The binder covered a mostly helical surface of a phage tail protein from Enterobacterales, where a patch of leucines, methionine and alanine lay among polar and charged side chains, with a tryptophan farther along.

Target sequence: MNDLKSRLLAPEQSQHPVTILGTEVFIRRLTAFELEEYDEQQSQLRANNNSLGMAMSTAAFILSALVDESGQPAQNLPTPDEVLKARSNASLLEALQIIQRHSWGSLEEAKKN

Starting minibinder, 63 residues: SLSELFQALNLARDARDTYIMLAFSLPDSDSKSKKIKEKAEKIIKEIEEVIKKIKKAIKKIEQ

A model of the two together, with the target as the first chain:
Amino acid sequence: MNDLKSRLLAPEQSQHPVTILGTEVFIRRLTAFELEEYDEQQSQLRANNNSLGMAMSTAAFILSALVDESGQPAQNLPTPDEVLKARSNASLLEALQIIQRHSWGSLEEAKKN
Amino acid sequence: SLSELFQALNLARDARDTYIMLAFSLPDSDSKSKKIKEKAEKIIKEIEEVIKKIKKAIKKIEQ
């Protein structure tokens, strides 16, 4: 568990408190691979003209970023369908922006301190 | 610069996601709404091409 490879691959400690979807939660930083996978999934769904699938993928992406206060996957989450039915487009878009920018860090966020 | 490319990528994703939600919110039962949905899907395709170009430029710099 303590070899160099294991330490380099250890998950980042990224339980960041935030308010999204009207709720105080913790989010993690997604890996570059996970952000790329989301983009690819959107592209594939669009190529098949699957608007519902694209919206479901967006909701699922938001949910996948939620963790508990210890950084473990959050429990008792709604389904993507339930999220789409319960939340406005504005709330969903705000959540996406927060998660993606937290995962990459914006230059503006870095400069604030 | 690399930071400007990441900022552009975030903006392109924001725009794409906006049109995804627009297309999802429009009913299929109305011909006018269906046409707007089709236009949104075309715009999403164009944004996806922009995203690909930005990612390619980022990879070029990181190499």

The binder's first helix made most of the starting contacts. Its F6 and L9 rested against target W104, its R13, D14 and R16 formed salt bridges, and its I20, M21 and F24 covered the nonpolar patch. The second helix added salt bridges through E48 and K55.

All structures and binding effects described here were computed, and none was measured. Each trial was built on and compared with the template, meaning the best design up to that point.

## Trial 1: T18L and I20T

Replacing two first-helix residues, T18L and I20T, was predicted to weaken binding. Binder T18 had only grazed target L93, while I20 lay against target Q42 and M54. The variant could not be placed reliably and was dropped. A smaller, polar threonine may have covered M54 poorly, though neither replacement was tested alone.

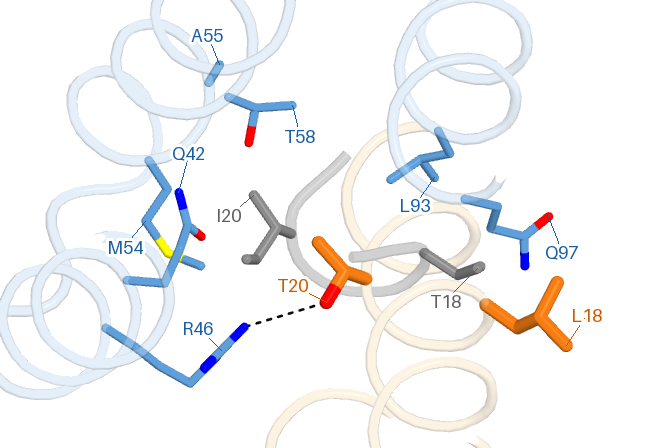
I20T and T18L near target Q42, M54 and L93, with old side chains gray, new ones orange and target residues blue. Dashes in these pictures mark polar contacts in a single prediction; some don't hold up in repeat predictions, and the text doesn't count them.

## Trial 2: R16I and M21H

R16I with M21H ranked worse than the template and gave no dependable pose. Isoleucine could not supply binder R16's salt bridge to target D39. Histidine was also stiffer and more polar than M21, which had fitted against target A55, N89 and L93. Either difference could have mattered.

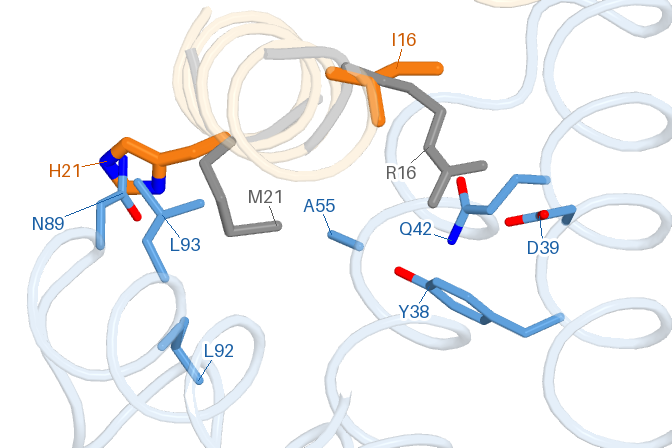
R16I and M21H laid onto the template's pose, near target D39, A55, N89 and L93.

## Trial 3: D14E and M21H

Pairing D14E with M21H was predicted to be harmful, so the starting design remained the template. Binder D14 had touched target Q97 and formed a salt bridge with R101, but the variant's contacts were uncertain. Since glutamate preserved the charge, suspicion fell on histidine beside the target's leucines.

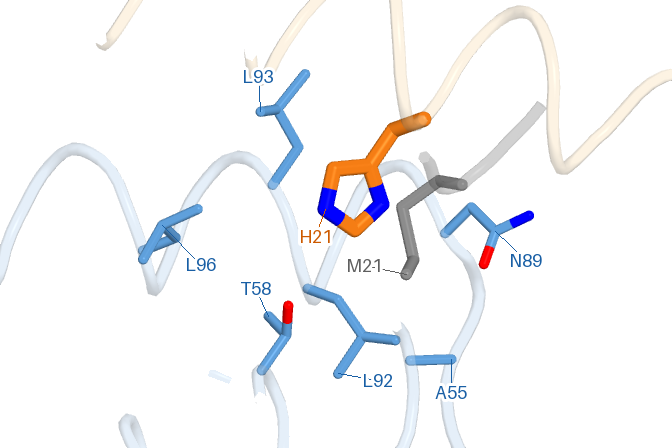
M21H beside target N89, L92, L93 and L96.

## Trial 4: D14E and S25G

D14E and the loop replacement S25G were predicted to strengthen binding, and both entered the template. Binder E14 kept the contacts with target Q97 and R101, and G25, like serine, only brushed target N89. Elsewhere, binder R13 gained a salt bridge to target E36 while leaving Q100. Glutamate's reach or glycine's flexibility may have eased the fit.

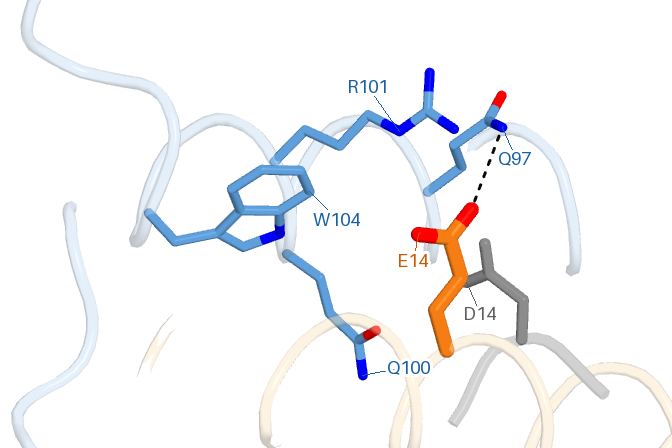
D14E with target Q97, Q100, R101 and W104.

## Trial 5: T18I and K55Q

Together, T18I and K55Q were predicted to destabilize the complex greatly, and neither was kept. Binder T18 had rested on target L93, and K55 had paired with the acidic target residues E36 and D39. Neutral glutamine could not form those salt bridges, a plausible cost, although no reliable pose was available to support this reading.

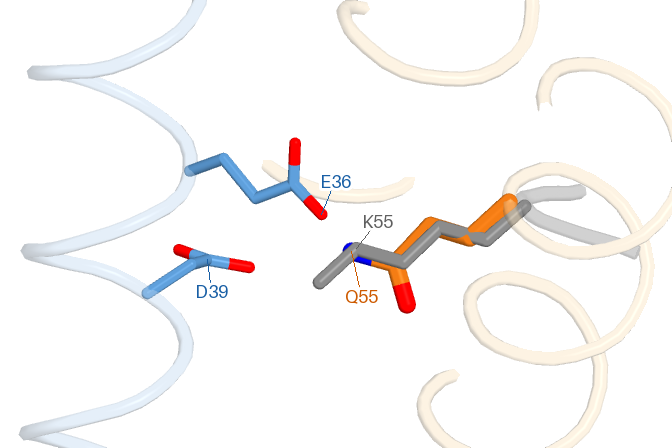
K55Q opposite target E36 and D39.

## Trial 6: D28T and E41K

The variant carrying D28T and E41K ranked better and became the template. Binder loop position 28 had no consistent target contact before or after, and K41, on the second helix, gained only a faint one with target N49. The binder shifted, bringing its E14 against target R101 and its I20 against target R46, while its D17 lost a hydrogen bond to target Y38. The replaced residues' own contacts did not explain the gain.

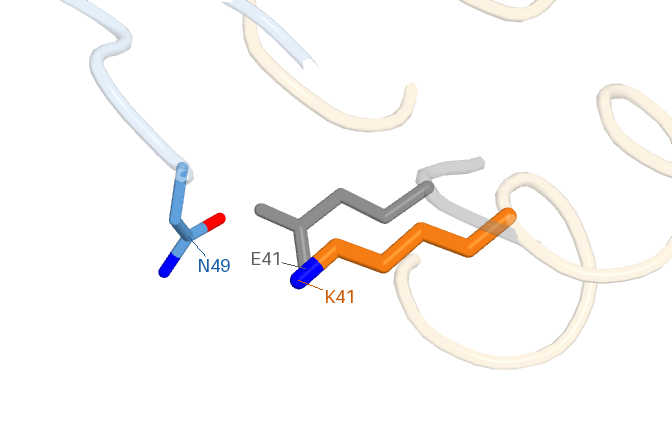
E41K near target N49.

## Trial 7: I20E and E48A

I20E plus E48A was predicted to weaken binding sharply. Both binder positions had engaged target R46, I20 through packing and E48 through a salt bridge. The discarded variant had no trustworthy pose, suggesting that an acid at position 20 could not make up for removing both of the arginine's partners.

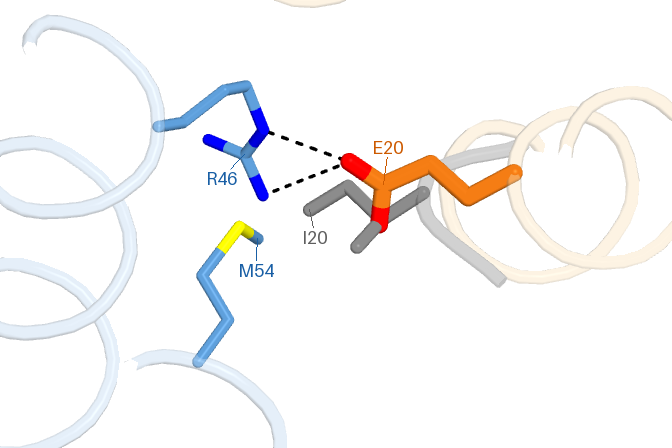
I20E beside target R46 and M54.

## Trial 8: E14S and F24H

With E14S and F24H, the design ranked worse. Serine gave up the salt bridge to target R101 and just reached Q100. In a shifted pose, binder H24 met target A55, whereas F24 had covered R46 and M54, and binder L26 lost target L52 and A55. Both lost charge pairing and poorer nonpolar coverage may have contributed.

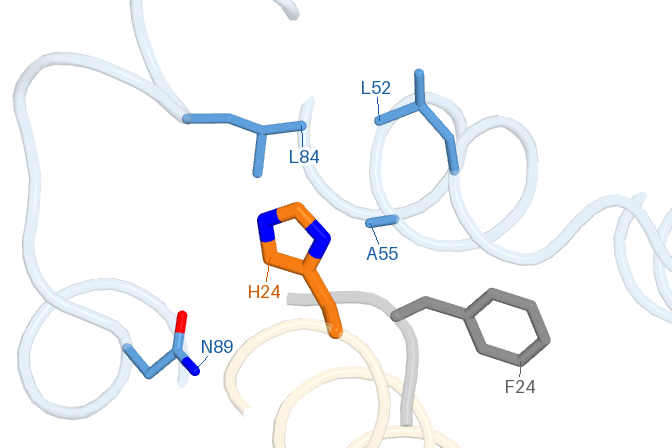
F24H near target L52, A55 and L84, with the old binder laid onto the new pose.

## Trial 9: D17L and F24D

D17L combined with F24D was predicted to be very harmful. The pose moved, and binder position 17 went from target L96 to Q97. Position 24 left target R46 and M54 to touch L93 and hydrogen-bond with N89. That bond apparently did not compensate for placing an acid beside a leucine, or a leucine beside a polar amide.

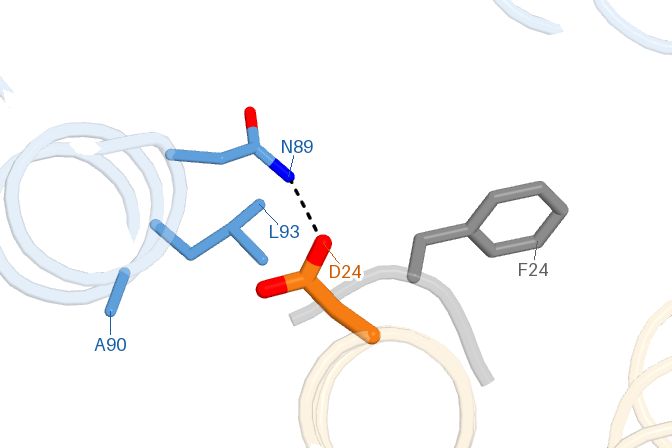
F24D near target N89, A90 and L93, with the old binder laid onto the new pose.

## Trial 10: N10M and M21Y

N10M and M21Y ranked far worse, leaving the template unchanged. Binder M10 kept target W104 and added L107, Y21 kept target N89 and L93, and binder L26 lost target L52. These modest differences did not explain so large a drop. One possibility was that tyrosine's hydroxyl sat poorly among the target's leucines.

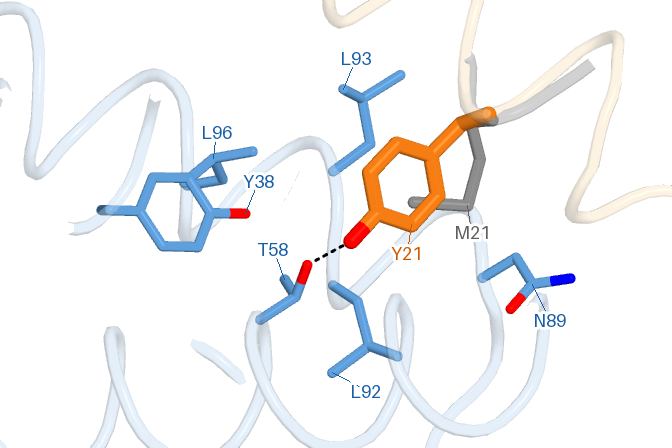
M21Y among target N89, L92, L93 and L96.

## Trial 11: N10R and D17N

The replacements N10R and D17N were predicted to stabilize the complex and were carried forward. Binder R10 stayed against target W104. N17 retained target L96 and added hydrogen bonds to Q97 and Q100, while binder E14 gained a backbone hydrogen bond with Q97. Unlike aspartate, asparagine can donate side-chain hydrogen bonds, which probably suited these glutamines, though R10 may have contributed too.

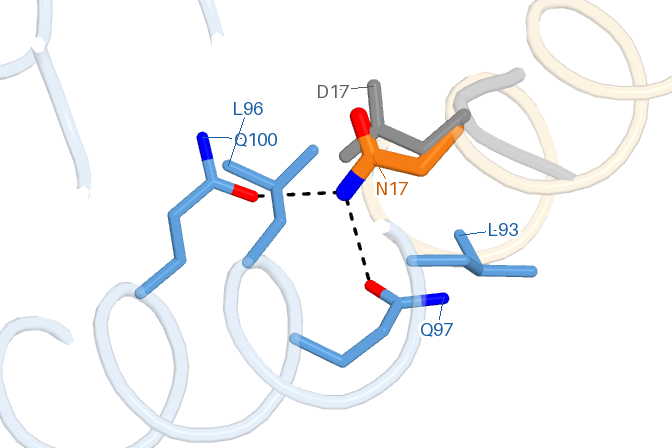
D17N with target L96, Q97 and Q100.

## Trial 12: M21L and F24S

For M21L with F24S, the prediction was much weaker binding, and no reliable pose emerged. Binder M21 had lain against target N89 and L93, while F24 covered target R46 and M54 and made a backbone hydrogen bond with S51. Serine lacked the ring's broad surface, and branched leucine may have fitted less well than methionine.

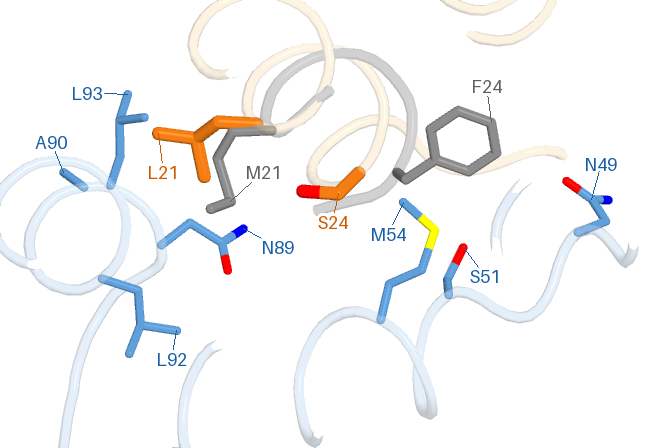
M21L and F24S laid onto the template's pose, near target S51, M54, N89 and L93.

## Trial 13: G25R and L26Y

Two loop replacements, G25R and L26Y, were predicted to destabilize the complex. Binder L26 had touched target L52 and A55 and formed a backbone hydrogen bond with N89. R25 now made such a bond, but Y26 had no lasting target contact. Losing glycine may have reshaped the loop at the expense of its nonpolar packing.

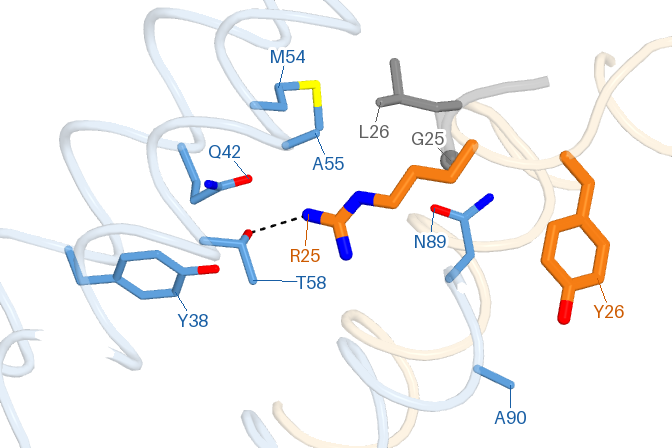
G25R and L26Y near target M54, A55 and N89.

## Trial 14: R10N and L26Y

R10N with L26Y was predicted to be harmless, ranking about level with the template, which was retained. Binder N10 still touched target W104. With G25 present, Y26 preserved leucine's contacts with target L52, A55 and N89 and also reached L84. This pointed toward G25R as the previous trial's problem, without isolating it.

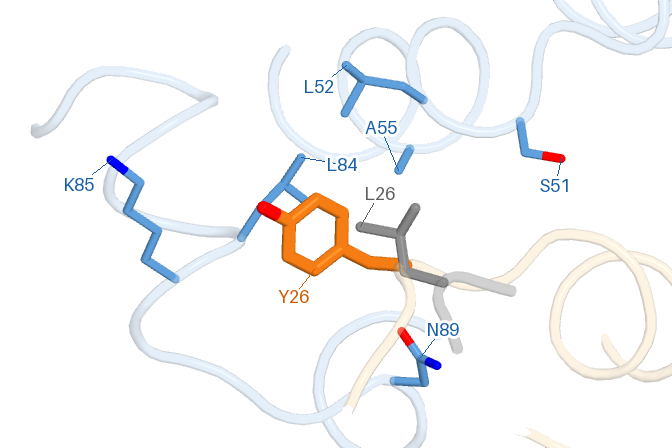
L26Y beside target L52, A55, L84 and N89.

## Trial 15: R10N and M21F

Combining R10N with M21F was predicted to be helpful, and the template took both. Binder N10 stayed on target W104 and gained a hydrogen bond to E108. F21 kept target N89 and L93 and added L92, while binder F24 also reached target N49. A wholly nonpolar ring plausibly suited the leucines better than histidine or tyrosine had, but the gain belonged to the pair.

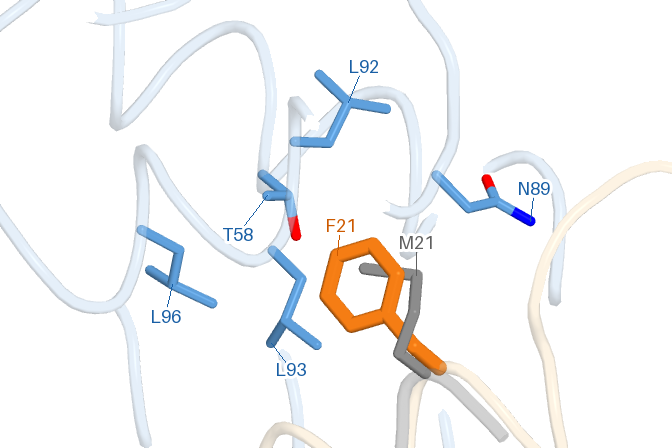
M21F among target N89, L92, L93 and L96.

## Trial 16: R13P and I20S

R13P and I20S ranked far worse and were not kept. Binder R13 had leaned on target W104, and I20 on target R46, but the variant's placement was uncertain. Proline probably disrupted the first helix, and serine offered little surface for packing.

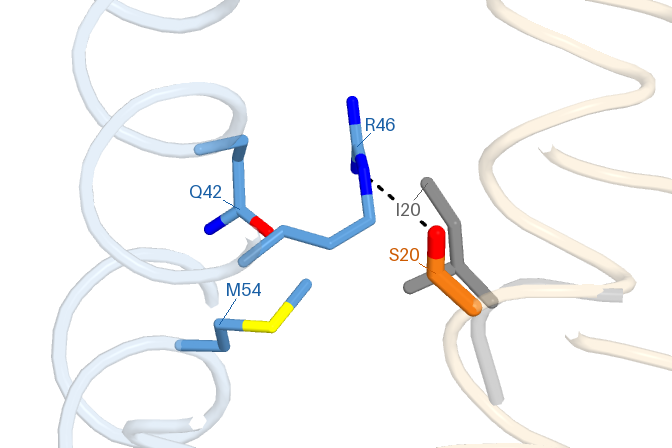
I20S near target Q42, R46 and M54.

## What the target wants

The best design came from trial 15 and ranked far better than the start, with a confidently predicted interface. It carried D14E, D17N, M21F, S25G, D28T and E41K, position 10 having returned to asparagine.

Final sequence: SLSELFQALNLAREARNTYIFLAFGLPTSDSKSKKIKEKAKKIIKEIEEVIKKIKKAIKKIEQ

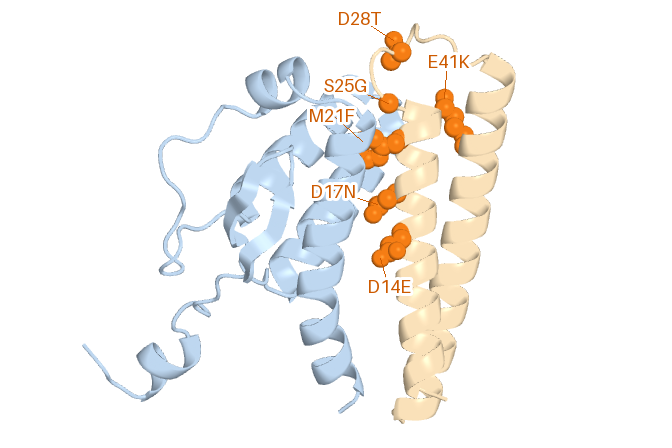
The final complex, with the target pale blue, the binder pale orange and side chains that differ from the start as orange spheres.

The predictions favored a nonpolar cluster at the end of the binder's first helix and in the adjoining loop. Binder F21 met target L92 and L93, I20 and F24 lay against target R46, and F24 also covered M54. Binder L26 sat on target L52 and A55, where tyrosine appeared tolerable when glycine preceded it.

Around this cluster, they favored matched polar partners: binder acids at 14 and 48 for target R101 and R46, arginine at 16 for target D39, and an amide at 17 for target Q97 and Q100. Binder N10 and R13 rested on target W104, and K41 hydrogen-bonded to target N49.

They disfavored variants with polar side chains at binder positions 20, 21 or 24, loss of the charges at 14, 16, 48 or 55, bulkier nonpolar residues at 18, or proline within the first helix. Because every trial changed two residues, each preference remained an inference.